Client: A phenylalanine juts from a helix in the middle of this site on ribonuclease VapC, from Planctomycetia. How do changes to a 68-residue minibinder play out around it?

The target is: MNYLLDTNVCSAFVKRPSSLFHKFVQHSGRLATTTIVLGELSAWAYRRPHPETLLEPINNELLSEVALLDFDRRCADRFGRLRAELLSQGLGGNPVDLMIASVALEHDLTLVTNNVRHFEPIRGLRVEDWLA

The starting binder is: MKPPSEMTPAERRAARRDQLERKLRFMLALTLRMAAGDDPFADDGIPPPSPAEIAEFRDRSQAEIDSI

Structure prediction before any mutation:
């Protein structure tokens, strides 16, 4: 397991699998996402008139290729440490981004995102952009 | 198909390759349908894939499958 996919990367795969499927093949068995990301994708689906049109590819095409990691107690502790450190520096972060980053750090994964700047303040986090 | 505990490593790779080829055929058919105008995400402002992008998608994905 090497990579954690953020919400934007997962949604890009659902909308345009042609942009990313070769990466999913190249890294087969080494991809993950988290229940936090699944929550965001689920909210996206339930905002549409027919949620099943998104829920079906999310469950059948995305989650069949990636492991799903829980935001568990160790991730919660990691998040608390990161948030306290950033707040002590006067930096407000998006809590959802910090939760995703905490899963990546706890599992020693490289975070895959097209929003690299959002994660710059987080020390020790490796980040790659697969949509550039 | 045998359970994975009964497969050799070569049998597991072949089964995974076959699975990915079926997925590629499905994803390619879906992509071609989007390019033809049947695109559930047209209102999101995302352009449909061009013929060059479709060819690149097919060739890159098949090359990765072949390397398994």
């Amino acid at each position: 397991m090497n990579y954690l996919l953020d919400t934007n990367v997962c949604s890009a795969f659902v909308k345009r699998p042609s942009s990313l499927f070769h990466k999913f093949v190249q890294h087969s068995g080494r991809l993950a996402t988290t229940t936090i990301v699944l929550g965001e994708l689920s909210a996206w689906a339930y905002r549409r008139p027919h949620p099943e049109t998104l829920l079906e590819p999310i469950n059948n095409e995305l989650l069949s290729e990636v492991a799903l990691l829980d935001f568990d107690r160790r991730c919660a502790d990691r998040f608390g440490r990161l948030r306290a450190e950033l707040l002590s520096q006067g930096l407000g972060g998006n809590p959802v981004d910090l939760m995703i980053a905490s899963v990546a750090l706890e599992h020693d994964l490289t975070l895959v995102t097209n929003n690299v700047r959002h994660f710059e303040p987080i020390r020790g986090l490796r980040v790659e952009d697969w949509l550039a | 198909m045998k359970p994975p505990s009964e497969m050799t490593p070569a049998e597991r790779r072949a089964a995974r390759r076959d699975q990915l080829e079926r997925k590629l055929r499905f994803m390619l058919a879906l992509t071609l349908r989007m390019a033809a105008g049947d695109d559930p995400f047209a209102d999101d402002g995302i352009p449909p894939p061009s013929p060059a992008e479709i060819a690149e998608f097919r060739d890159r994905s098949q090359a990765e499958i072949d390397s398994i």

Consultant: That residue is the target's Phe21, which the binder meets with two helices while its connecting loop reaches toward the target's Lys15 and Arg16. All structures and binding effects here come from computation, not experiment.

Client: Take L24M+M34R+F57W. The binder's Leu24 rests on the target's Phe21, Met34 grazes its Lys15 and Arg16, and Phe57 lies against its Ser18 and Phe21.

Consultant: This variant is predicted to bind more tightly and becomes the best design so far. Met24 stays on Phe21, and Trp57 covers the target's Arg16, Ser18 and Ser19. Arg34 forms a salt bridge with the target's Glu61 and a hydrogen bond to its Val14 backbone. That polar anchor plausibly helps, but no substitution is isolated.

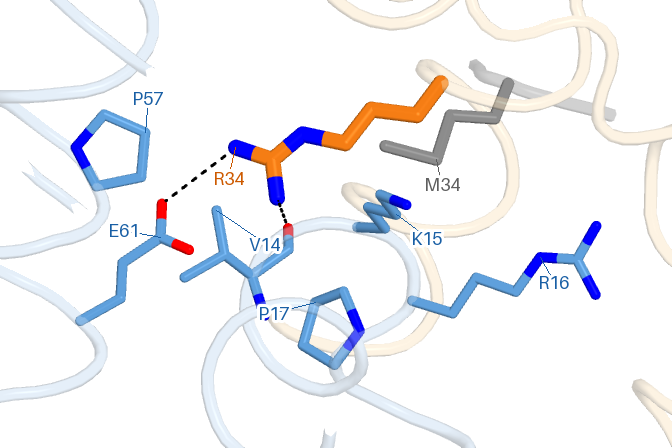
M34R near the target's Val14, Lys15 and Glu61, with the old side chain gray, the new one orange and target residues blue. Each close-up shows one of several predicted models, with close polar atoms joined by dashes; the text counts only contacts that most of the models share.

Client: What about P49T? This loop proline leans on the target's Arg16.

Consultant: Predicted binding is sharply reduced, and no reliable placement emerges. Proline's rigidity may matter in this version of the binder.

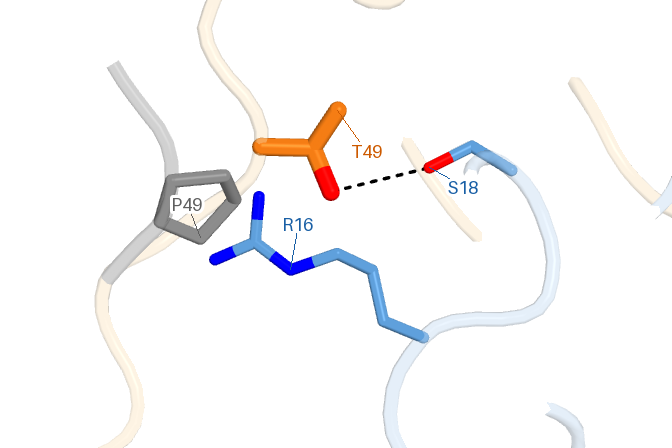
P49T beside the target's Arg16 and Ser18.

Client: And M24L+S61T? Met24 contacts the target's Phe21, while Ser61, on the second helix, touches the target's His22 and hydrogen-bonds to its backbone.

Consultant: It is a far poorer predicted binder, without a dependable pose. The starting design accommodates leucine at 24, so suspicion falls on threonine's extra methyl, though the pair is not separated.

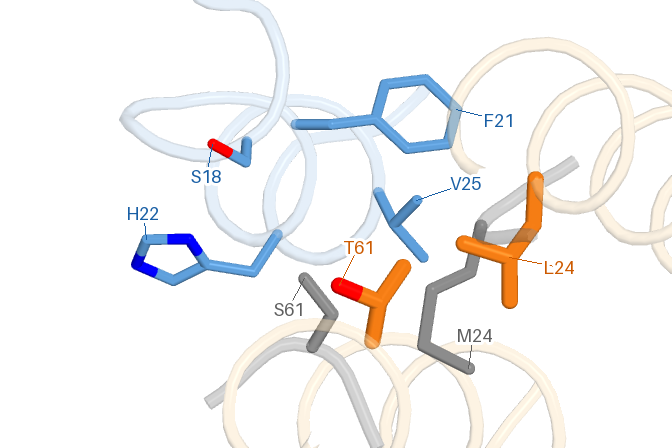
S61T and M24L near the target's Phe21, His22 and Val25.

Client: How does M27S fare? Met27 extends from the first helix to the target's Phe13, Pro17 and Phe21.

Consultant: It is predicted to diminish binding greatly. Serine reaches only Pro17, and the binder's Arg34 loses its salt bridge. A short polar side chain probably leaves this hydrophobic patch unfilled.

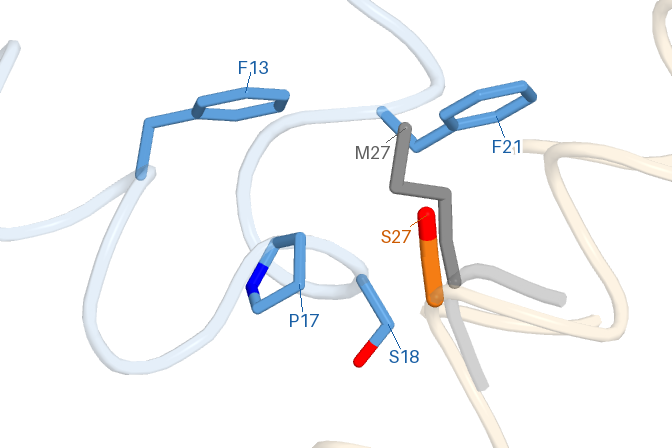
M27S among the target's Phe13, Pro17 and Phe21.

Client: Consider L28V+R34F. Leu28 touches the target's Ser18, and Arg34 links its Val14 and Glu61.

Consultant: Predicted binding is much reduced, and the pose is uncertain. Phenylalanine cannot supply arginine's polar bonds, and valine suits helices less than leucine; either could contribute.

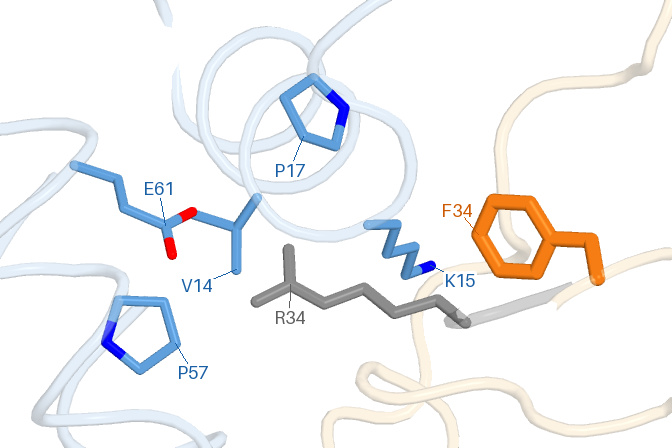
R34F, laid onto the earlier pose, near the target's Val14 and Glu61.

Client: What of M27Y+P40Y+D43A? Met27 sits on that hydrophobic patch, Pro40's backbone hydrogen-bonds to the target's Arg48, and Asp43 brushes the same arginine.

Consultant: The variant is predicted to bind more weakly. Tyr27 keeps the patch, adds the target's Phe24 and hydrogen-bonds to its Glu65. Tyr40 meets the target's Arg48 and Leu54, while Ala43 makes no lasting contact. The binder's Thr31 loses a hydrogen bond to the target's Ser18, so added bulk may disturb the neighboring fit.

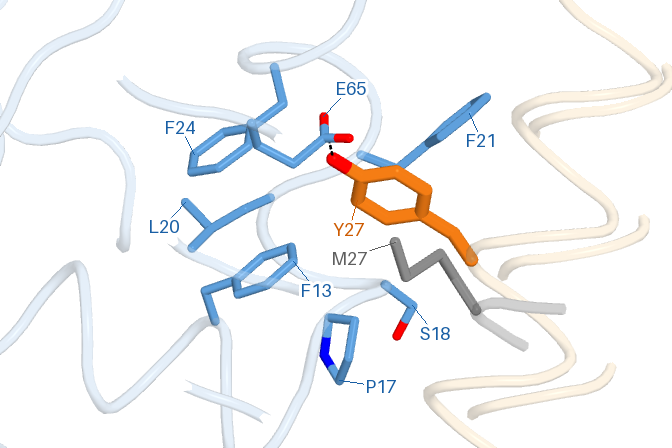
M27Y with the target's Phe13, Phe21, Phe24 and Glu65.

Client: Suppose P49T+W57Q. Pro49 rests on the target's Arg16, and Trp57 on its Arg16, Ser18 and Ser19.

Consultant: The pair is predicted to boost binding, making this the best design so far. The binder shifts, and Thr49 hydrogen-bonds to the target's Arg16 and Ser18. Gln57 lies against its Phe21 and bonds to its His22 backbone. Since P49T alone is unfavorable, removing the bulky tryptophan may give threonine room near Ser18. W57Q is not tested alone.

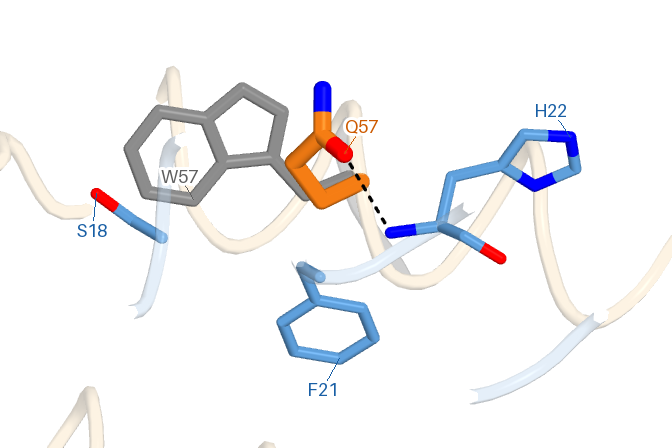
W57Q, with the old binder laid onto the new pose, near the target's Ser18, Phe21 and His22.

Client: What does F41Y do? This loop ring nestles against the target's Val14, Lys15 and Leu54.

Consultant: Predicted binding is heavily reduced. Tyrosine keeps those neighbors and hydrogen-bonds to the target's Thr53 backbone, but the binder moves, and its Arg16 loses backbone bonds to the target's Gln26 and Ser28. Accommodating the hydroxyl may compromise the fit elsewhere.

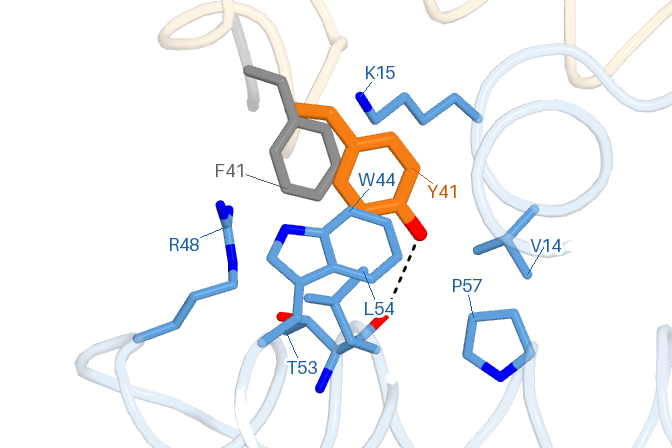
F41Y, with the old binder laid onto the new pose, near the target's Val14, Lys15, Thr53 and Leu54.

Client: And next door, P40L? Pro40 now only skims the target's Thr53.

Consultant: Predicted binding is essentially unchanged, so Pro40 stays. Leucine contacts Thr53 and its backbone bonds to the target's Arg48, while the binder's Arg34 loses a bond to the target's Lys15 backbone. These changes may offset each other.

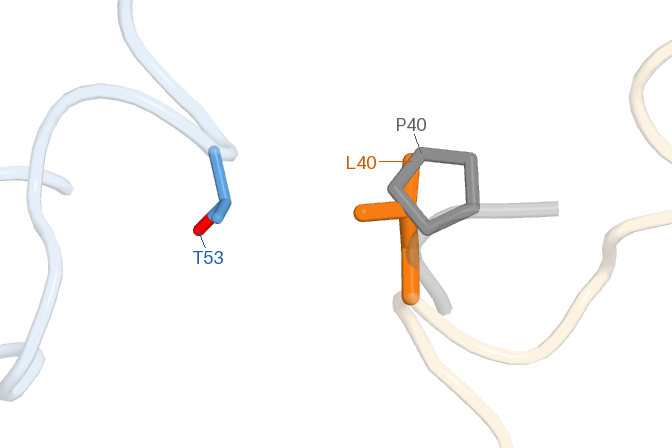
P40L beside the target's Thr53.

Client: Take Q19R+T31V+T49P. Gln19 bonds to the target's Ser28 backbone, Thr31 touches its Pro17 and Ser18, and Thr49 bonds to its Arg16 and Ser18.

Consultant: This is a much poorer predicted binder, with no trustworthy placement. Proline cannot make Thr49's side-chain hydrogen bonds, but the other substitutions may also cost something.

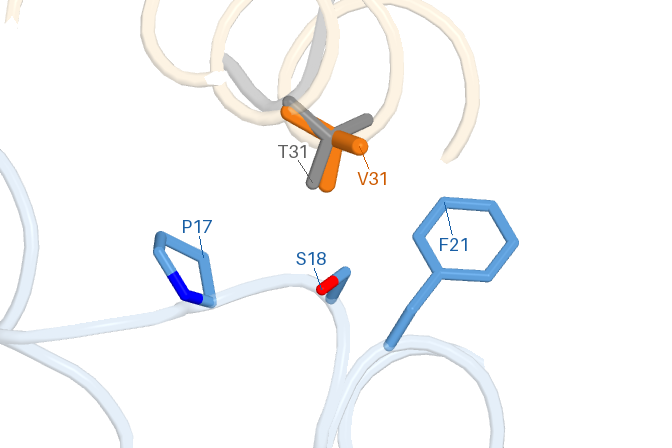
T31V near the target's Pro17, Ser18 and Phe21.

Client: How about R16I+L28Y+R60Q? The binder's Arg16 bonds to the target's Gln26 and Ser28 backbones, close to its like-charged Arg30. Leu28 touches the target's Phe21, and Arg60 its His22.

Consultant: The combination is predicted to bind far more weakly, and its position is unresolved. Isoleucine removes possible repulsion but also the hydrogen-bond donors, and tyrosine may crowd Phe21. The cause cannot be singled out.

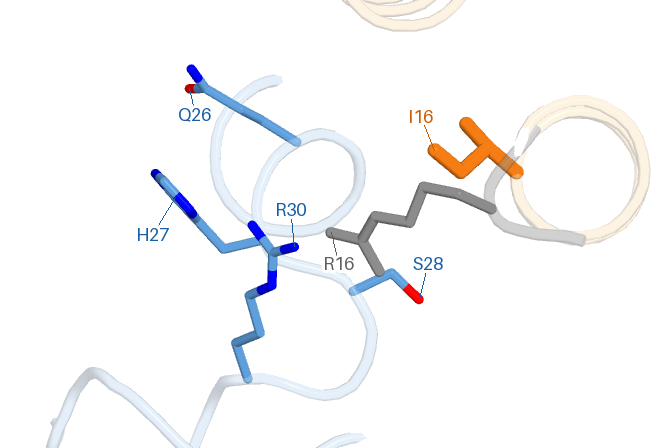
R16I, laid onto the earlier pose, near the target's Gln26, Ser28 and Arg30.

Client: What happens with K23H? Lys23 runs along the target's Val25 and Ser28 and forms a salt bridge with its Glu65.

Consultant: It is predicted to diminish binding severely, leaving no convincing pose. Histidine is shorter and mostly neutral, so it probably replaces neither lysine's reach nor its charge.

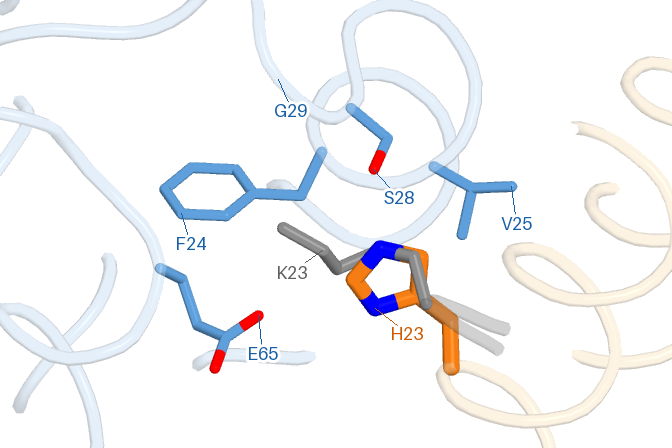
K23H, laid onto the earlier pose, near the target's Val25, Ser28 and Glu65.

Client: And E64Y? Glu64, late in the second helix, touches the target's Gln26.

Consultant: Predicted binding is improved, and this becomes the best design so far. Tyrosine keeps Gln26 and adds the target's His22. Its broad ring likely covers these side chains better than glutamate does.

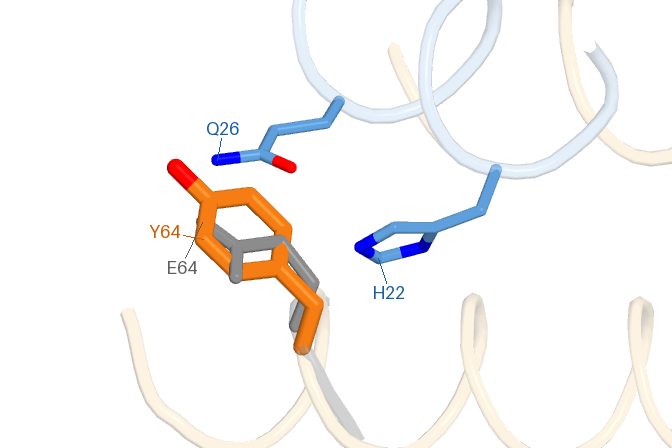
E64Y beside the target's His22 and Gln26.

Client: Consider M27F+R60Y. Met27 now contacts the target's Phe13, Pro17, Phe21 and Phe24, and Arg60 lies against its His22.

Consultant: The variant is a markedly poorer predicted binder. Tyr60 stays on His22, while Phe27 leaves Pro17 and reaches the target's Val25 and Glu65. The binder's Gln19 and Lys23 lose contacts nearby, suggesting that a rigid ring disturbs the first helix, though Tyr60 may share responsibility.

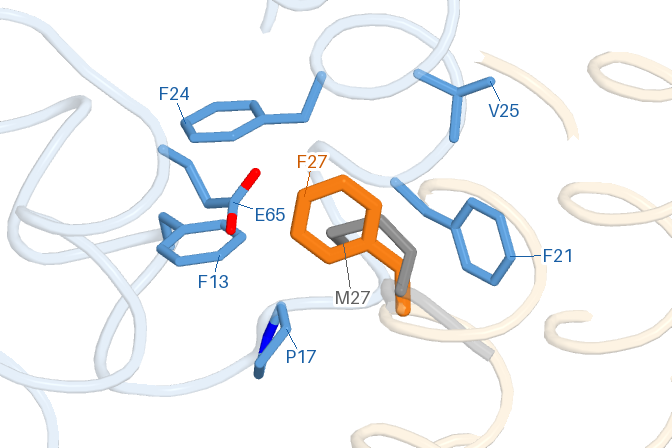
M27F among the target's Phe13, Pro17, Phe21, Phe24 and Val25.

Client: What about F26Y? The binder's Phe26 lies across the target's Glu61 and Glu65.

Consultant: Predicted binding is greatly reduced, with no credible pose. The earlier contacts do not explain why a hydroxyl should cost so much.

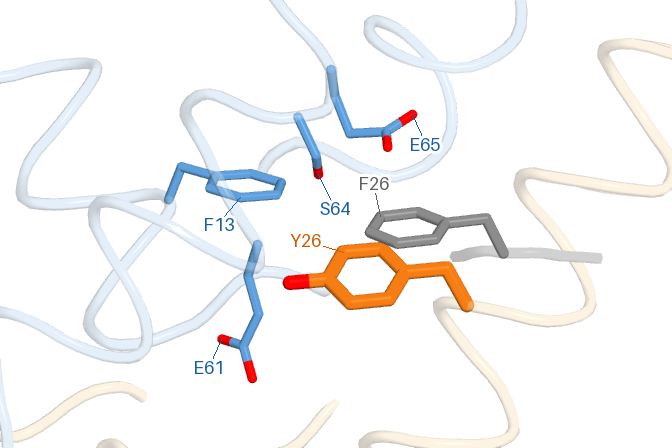
F26Y, laid onto the earlier pose, near the target's Glu61 and Glu65.

Client: And R33Q? Arg33 forms a salt bridge with the target's Glu61.

Consultant: Predicted binding is about the same, and Arg33 is retained. Glutamine makes no persistent target contact, so that bridge seems dispensable, perhaps because the binder's Arg34 also pairs with Glu61.

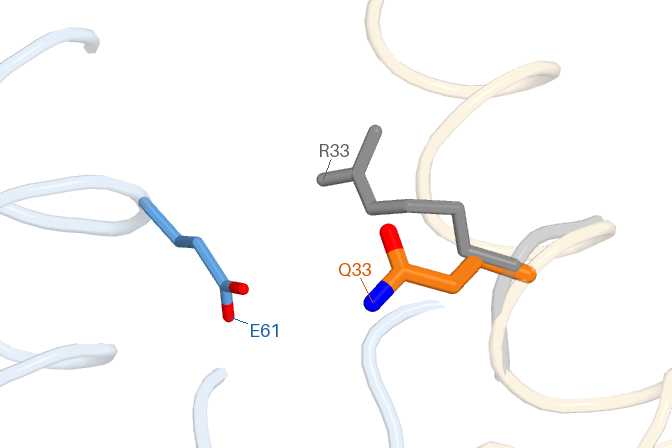
R33Q near the target's Glu61.

Client: Take R16L+M27W+L30A. The binder's Arg16 bonds to the target's Gln26 and Ser28 backbones, Met27 fills the hydrophobic patch, and Leu30 touches the target's Pro17 and Glu61.

Consultant: This is predicted to bind much more weakly. The binder shifts, with Leu16 and Ala30 scarcely reaching the target. Trp27 meets the target's Pro17, Ser18 and Phe21 but misses its Phe13 and Phe24. Lost hydrogen bonds and poorer packing probably combine.

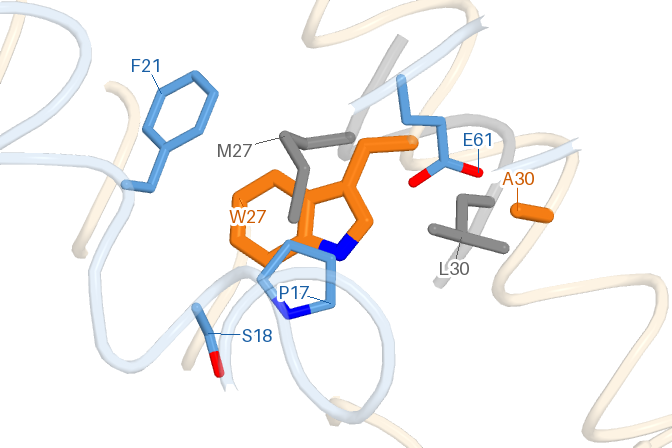
M27W and L30A, with the old binder laid onto the new pose, near the target's Pro17, Phe21 and Glu61.

Client: What of L20F+R33K+R34Y? The binder's Leu20 rests on the target's Val25, both arginines pair with its Glu61, and Arg34 also bonds to its Val14 and Lys15 backbones.

Consultant: The set is predicted to diminish binding drastically, and no reliable arrangement appears. Since position 33 tolerates glutamine, losing Arg34 or enlarging Leu20 is the likelier cause.

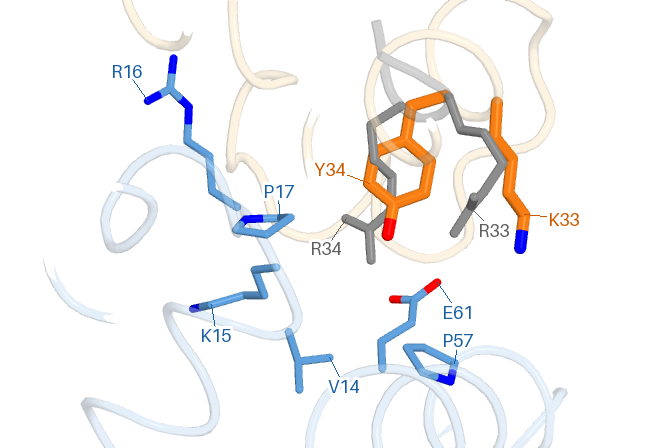
R34Y and R33K, laid onto the earlier pose, near the target's Val14, Lys15 and Glu61.

Client: Which design is best overall?

Consultant: The one carrying L24M+M34R+P49T+F57Q+E64Y relative to the start. It is a far better predicted binder, with a confidently modelled interface.

Its sequence is: MKPPSEMTPAERRAARRDQLERKMRFMLALTLRRAAGDDPFADDGIPPTSPAEIAEQRDRSQAYIDSI

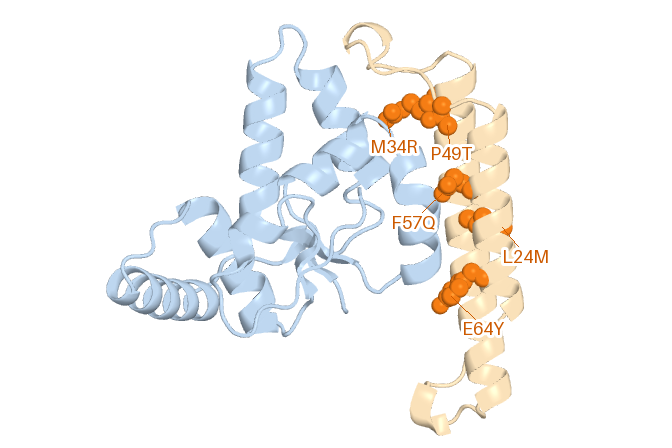
The final complex, with the target pale blue, the binder pale orange and side chains differing from the start as orange spheres.

Client: So what does this target want from a binder?

Consultant: The predictions favor flexible, nonpolar methionine at binder position 27 against the target's Phe13, Pro17, Phe21 and Phe24, flanked by hydrophobic residues at 20, 24, 28 and 30. Around that core they favor long, positive side chains: Lys23 for the target's Glu65, Arg34 for its Glu61 and nearby backbone, and probably Arg16 for the backbone around its Ser28. Thr49 and Gln57 are favored together as hydrogen-bonding partners, and Tyr64 as a cover for the target's His22 and Gln26. Positions 33 and 40 appear more tolerant.

The predictions argue against serine at 27, histidine at 23, tyrosine for the binder's Phe26 or Phe41, and Thr49 alongside Trp57. Aromatic rings at 27 or 34 also look unfavorable, although they appear only in combination with other substitutions.